Biochemist: The target is a tetratricopeptide repeat-containing protein from Polaromonas sp. YR568, with this sequence: MAPGDFYMLGSLQAEMKKIEPAIHSLEHEIQLSLTLSESYYLCSSAIILASLLIEAGDIPEAKKILKLVDPGEGGFIPHVGYKTKVELLARVEEKLKK

The starting antibody Fv, numbered sequentially along each chain, is: VH: QVQLVQSGAEVKKPGSSVKVSCKASGGTFNNPLISWVRQAPGQGLEWMGWIALLKDFTNYAQKFQGRVIITADESSNTAYMELNSLKSEDTAVYYCAKALYYEDPDGYPTIYQGLGIWGQGTMVTVSS VL: DIVLTQTPLSLPVSLGDQASISCRSSQSLPDSSGQGHLHWYLQKPGQSPKLLIYKASNRASGVPDRFSGSGSGTDFTLKISRVEAEDLGVYFCSQERFLSPLTFGAGTKLELK

Structural biologist: All the structures and binding effects here are computed, not measured in a laboratory.

Biochemist: The first trial pairs heavy-chain Y112D with light-chain F98Y. What do the original residues touch?

Structural biologist: Tyr112 in CDR-H3 grazes the target's Gln31, while Phe98 in CDR-L3 lies against its helical residues Glu27, Ile30, Gln31 and Leu34. The variant ranks far worse than the starting design, our baseline. It cannot be placed reliably on the target, though burying a new charge or hydroxyl could be costly.

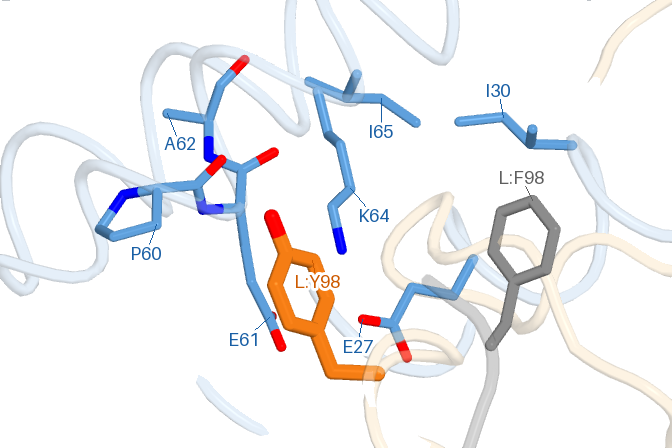
Light-chain F98Y near target Glu27, Ile30 and Ile65, with the old side chain gray, the new one orange and target residues blue. These views use one predicted model apiece and draw its polar contacts as dashes; the text goes by what most predictions agree on, which may be fewer bonds.

Biochemist: What about heavy-chain F57L with heavy-chain Y112S?

Structural biologist: Phe57 in CDR-H2 rests on the target's Lys64 and Leu68, and Tyr112 has only that glancing contact. Predicted binding is reduced, and the binding mode is uncertain. Leucine may cover that helical surface less well than a flat ring.

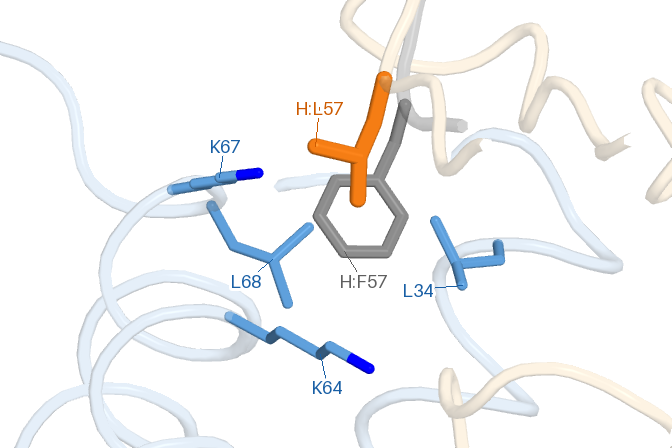
Heavy-chain F57L beside target Leu34, Lys64 and Leu68.

Biochemist: Next come heavy-chain N31Q and light-chain L99Y.

Structural biologist: Asn31 in CDR-H1 touches target Thr35, and Leu99 in CDR-L3 meets target Ile65. This is a poorer predicted binder, with no dependable pose. Both side chains grow, so crowding is possible.

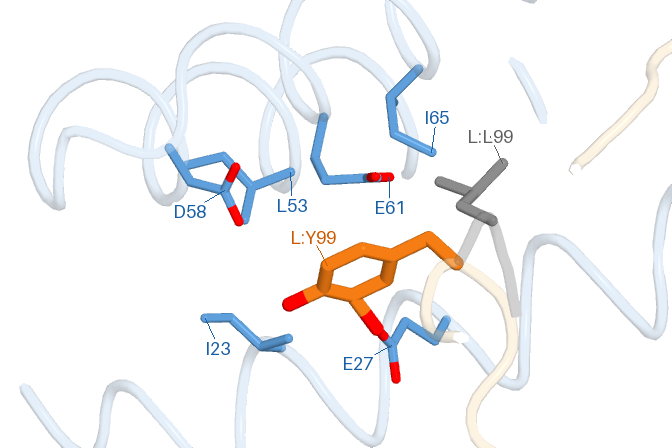
Light-chain L99Y among target Ile23, Glu27, Glu61 and Ile65.

Biochemist: And K55N with T110Y, both in the heavy chain?

Structural biologist: Lys55 in CDR-H2 leans on target Leu42 and forms a salt bridge with Asp70. Thr110 in CDR-H3 touches target Met1 and makes a backbone hydrogen bond to His28. The pair is far inferior by the score, and its placement is unclear. Asparagine cannot make that salt bridge, but the bulky tyrosine could matter as much.

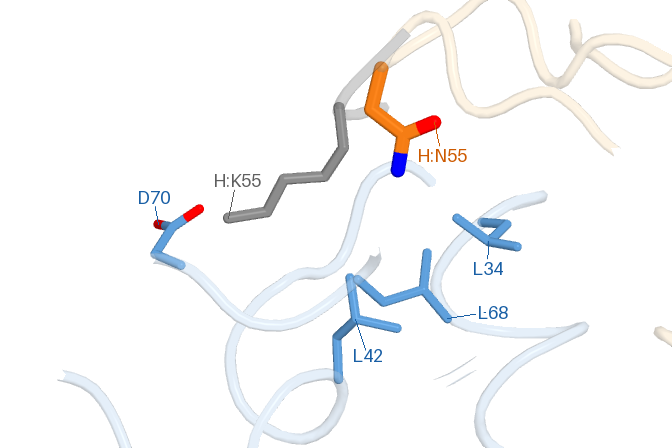
Heavy-chain K55N near target Leu42, Leu68 and Asp70.

Biochemist: How do heavy-chain Y101F and light-chain P30R fare?

Structural biologist: Tyr101 in CDR-H3 hydrogen-bonds to target Gln31 and also contacts Thr35. Pro30 in CDR-L1 sits against target His24. The design ranks much worse, with no trustworthy geometry to explain it. Losing a proline might loosen CDR-L1, but I cannot separate the two replacements.

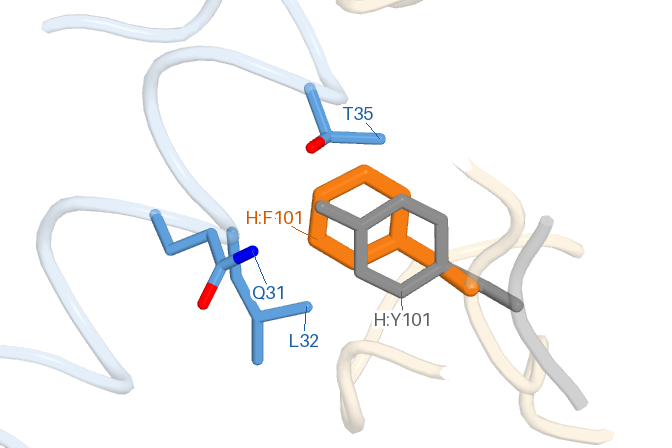
Heavy-chain Y101F by target Gln31, Leu32 and Thr35.

Biochemist: Now heavy-chain F57L returns, this time with heavy-chain Y108D.

Structural biologist: Phe57 covers target Lys64 and Leu68, while Tyr108 in CDR-H3 meets target Ala2, Pro3 and Leu36. Predicted binding is reduced, and the pose is unresolved. Aspartate seems a poor match for those nonpolar neighbours, and a second setback involving F57L hints that the ring matters.

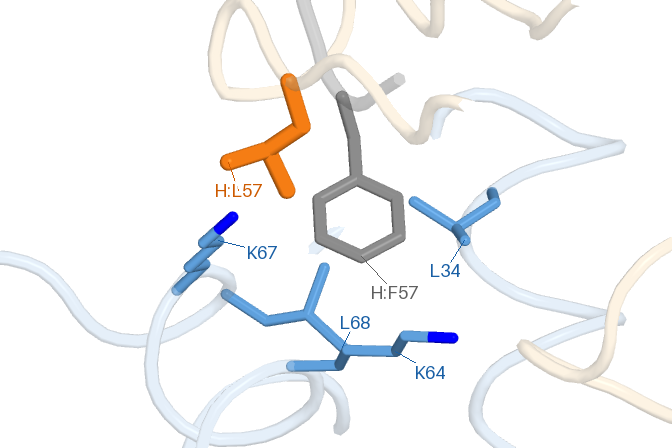
Heavy-chain F57L with target Leu34, Lys64, Lys67 and Leu68.

Biochemist: Suppose the heavy chain takes D104S and Y108R.

Structural biologist: Asp104 in CDR-H3 just brushes target Met1, and Tyr108 lies on the same nonpolar patch as before. Predicted binding is essentially unchanged, so the baseline stays. Ser104 has no lasting contact, Arg108 only skims target Pro3 and Leu36, and heavy-chain Pro32 loses target Leu34 and Thr35. Apparently an aromatic ring at 108 is not essential.

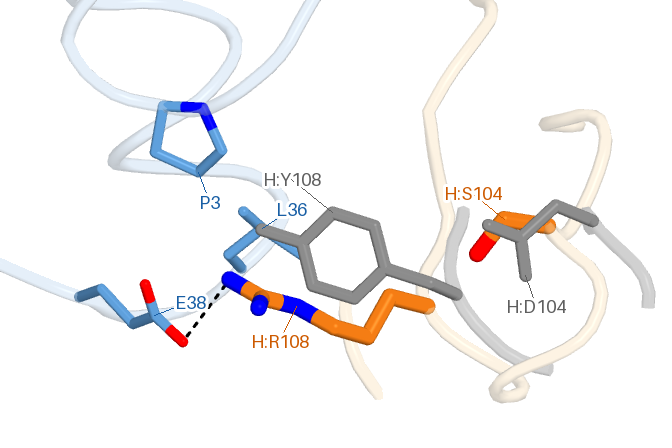
Heavy-chain Y108R and D104S with target Pro3, Leu36 and Glu38.

Biochemist: What happens with heavy-chain A52L, N59S and D104N together?

Structural biologist: In CDR-H2, Ala52 touches target Leu34 and Asn59 hydrogen-bonds to target Lys64. Asp104 is marginal, as before. The combination ranks worse and gives no reliable complex. Leucine may be too large for alanine's space, or serine too short to reach the lysine.

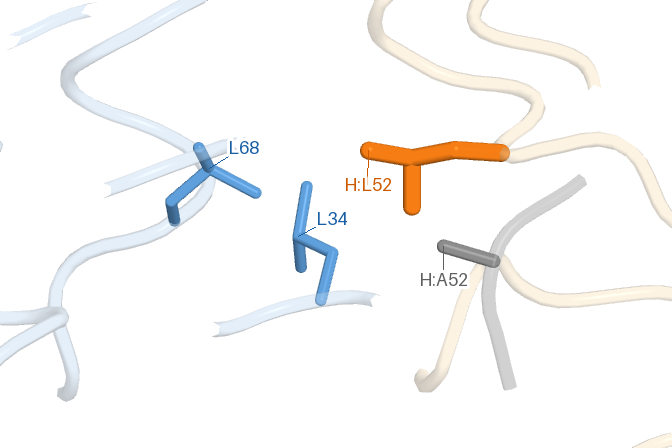
Heavy-chain A52L next to target Leu34 and Leu68.

Biochemist: Then there is heavy-chain F57V with heavy-chain P109F.

Structural biologist: Phe57 contacts target Lys64 and Leu68, and Pro109 in CDR-H3 rests on target Leu36. This is a much poorer predicted binder, of uncertain orientation. Every trial shrinking Phe57 has lost ground, though always alongside another replacement. Here, removing the proline could also reshape the loop.

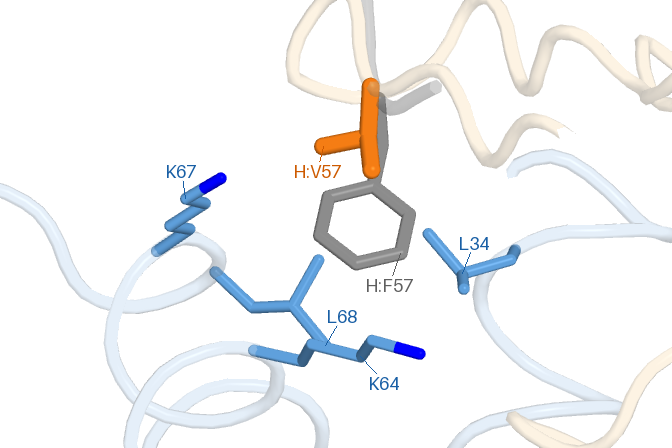
Heavy-chain F57V facing target Leu34, Lys64 and Leu68.

Biochemist: What about Q35L and F98S in the light chain?

Structural biologist: Gln35 in CDR-L1 has no persistent target contact, whereas Phe98 spreads over target Glu27, Ile30, Gln31 and Leu34. Predicted binding is improved, and this becomes the baseline. The pose shifts: Leu35 reaches target His24 and His28, while Ser98 touches Glu27, His28 and Gln31, hydrogen-bonding to the histidine.

Biochemist: Does the shift affect other residues?

Structural biologist: Heavy-chain Phe57 gains target Leu34, heavy-chain Ile111 gains target Leu32, and light-chain Leu99 moves from target Ile65 to Ile30. Heavy-chain Pro32 loses target Leu34, and heavy-chain Tyr101 loses its hydrogen bond. A smaller residue at 98 may let the antibody settle differently against the helix, although neither replacement is tested alone.

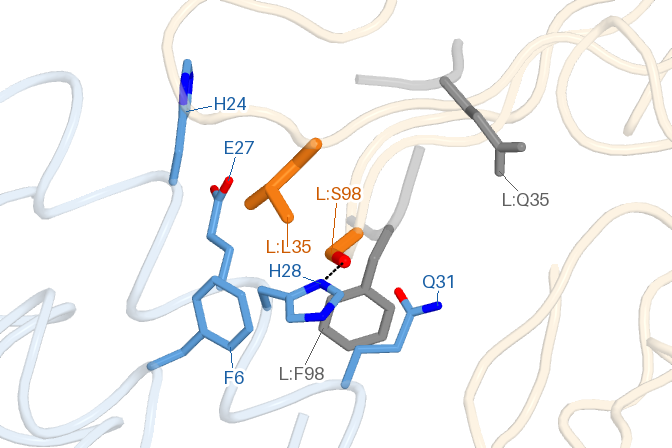
Light-chain F98S and Q35L with target His24, Glu27, His28 and Gln31.

Biochemist: On that baseline, how do heavy-chain A52P and light-chain S33T do?

Structural biologist: Ala52 sits against target Leu34, and Ser33 in CDR-L1 makes no consistent contact. The variant is far inferior by the score, with no convincing placement. Proline might distort CDR-H2. Taken with the A52L trial, this suggests that position 52 has little tolerance.

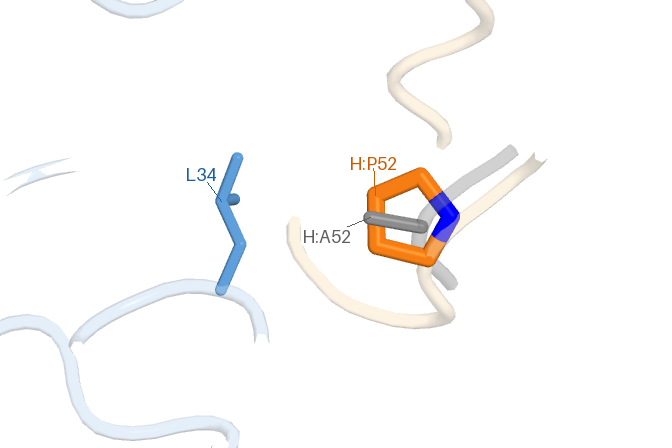
Heavy-chain A52P opposite target Leu34.

Biochemist: Next are light-chain D31N and S98A.

Structural biologist: Asp31 in CDR-L1 has no stable hold on the target. Ser98 touches target Glu27, His28 and Gln31, with its hydrogen bond to His28. The design ranks about the same, and the baseline is kept. Asn31 finds no steady partner either, while Ala98 keeps serine's neighbours without the hydrogen bond. Small size probably matters more here than the hydroxyl.

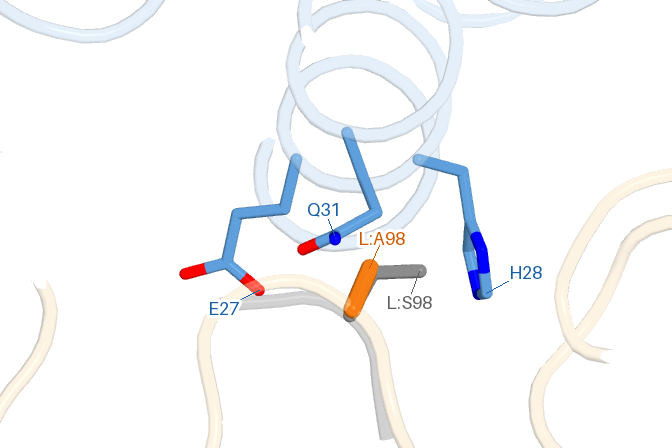
Light-chain S98A against target Glu27, His28 and Gln31.

Biochemist: And light-chain S100R on its own?

Structural biologist: Ser100 in CDR-L3 makes no regular contact with the target. The variant is a better predicted binder and takes over as the baseline. Arg100 lies against target Glu27 and Glu61 and forms salt bridges with Glu27 and Asp58. A long, positive side chain plausibly suits this acidic patch, which serine cannot reach.

The pose also shifts. In the heavy chain, Tyr101 regains its hydrogen bond to target Gln31, Tyr108 picks up target Pro3, and Pro109 takes over target Leu32 from Ile111.

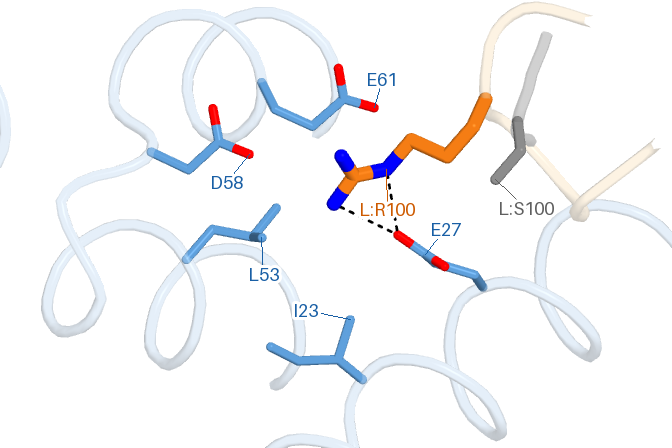
Light-chain S100R near target Glu27, Asp58 and Glu61.

Biochemist: Now heavy-chain Y112P comes with light-chain L102T and L35Q, which restores the original glutamine.

Structural biologist: Tyr112 skims target Gln31, Leu102 in CDR-L3 has no steady contact, and Leu35 now touches target Phe6 and His28. The result is superior by the score, so all three carry forward. Gln35 meets target His24 and His28, hydrogen-bonding to the His24 backbone, while Pro112 and Thr102 have no lasting contacts. In the heavy chain, Pro32 regains target Thr35, but Leu33 loses Gln31, Pro109 loses Leu32, and Tyr101's hydrogen bond goes again.

Glutamine may suit these polar neighbours, or proline may stiffen CDR-H3. Either way, leucine at light-chain 35 appears dispensable.

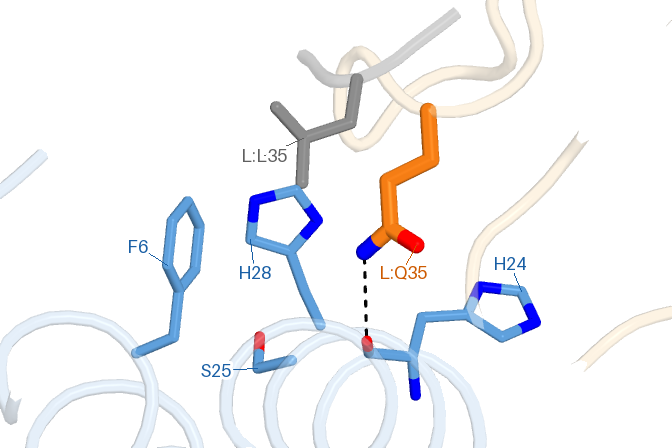
Light-chain L35Q beside target Phe6, His24 and His28.

Biochemist: What do heavy-chain L33I and Y101N do?

Structural biologist: Leu33 in CDR-H1 and Tyr101 both touch target Thr35. The design ranks better than the baseline, and both replacements stay. Ile33 contacts target Leu34 as well as Thr35, whereas Asn101 has no persistent contact. Isoleucine's branching may fit the helix more snugly, perhaps helped by the room tyrosine vacates.

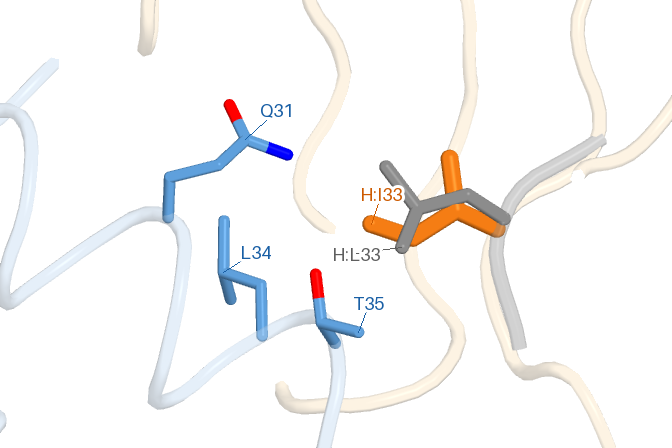
Heavy-chain L33I with target Gln31, Leu34 and Thr35.

Biochemist: Which design is best overall?

Structural biologist: That last one, which ranks far better than the start and has a confidently predicted interface. It carries heavy-chain L33I, Y101N and Y112P, and light-chain F98S, S100R and L102T.

Its sequence is: VH: QVQLVQSGAEVKKPGSSVKVSCKASGGTFNNPIISWVRQAPGQGLEWMGWIALLKDFTNYAQKFQGRVIITADESSNTAYMELNSLKSEDTAVYYCAKALNYEDPDGYPTIPQGLGIWGQGTMVTVSS VL: DIVLTQTPLSLPVSLGDQASISCRSSQSLPDSSGQGHLHWYLQKPGQSPKLLIYKASNRASGVPDRFSGSGSGTDFTLKISRVEAEDLGVYFCSQERSLRPTTFGAGTKLELK

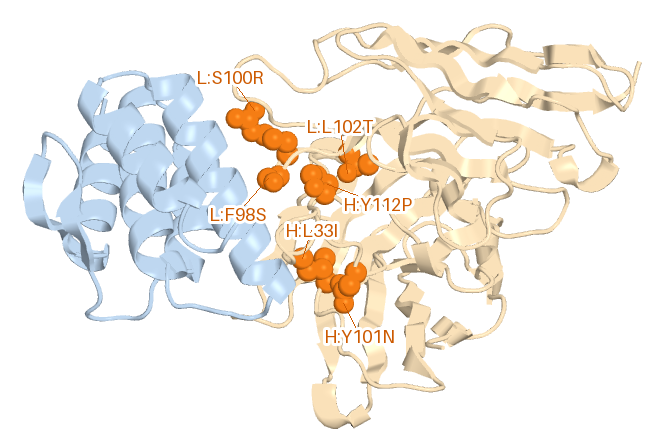
The final complex, with the target pale blue, the antibody pale orange and side chains that differ from the start as orange spheres.

Biochemist: So what does this target want from a binder?

Structural biologist: The predictions favor nonpolar cover for target Leu34, supplied by heavy-chain Ile33, Trp50, Ala52, Leu54 and Phe57. Alongside, heavy-chain Lys55 pairs with target Asp70, and Asn59 hydrogen-bonds to target Lys64. In CDR-H3, Pro109 covers target Leu36, and Ile111 lies along target His28, Gln31, Leu32 and Thr35.

On the light-chain side, they favor serine or alanine at 98, leucine at 99 against target Ile30, and polar Asp31 and Gln35 facing target His24 and His28. Arginine at 100 is the one gain traced to a single replacement, and it keeps its salt bridge to target Glu27 in the final model.

They lean against shrinking heavy-chain Phe57, putting leucine or proline at heavy-chain 52, removing the charge at heavy-chain 55, or placing large aromatics at heavy-chain 109 and 110 or light-chain 98 and 99. Those cautions are tentative, since each comes from combined replacements.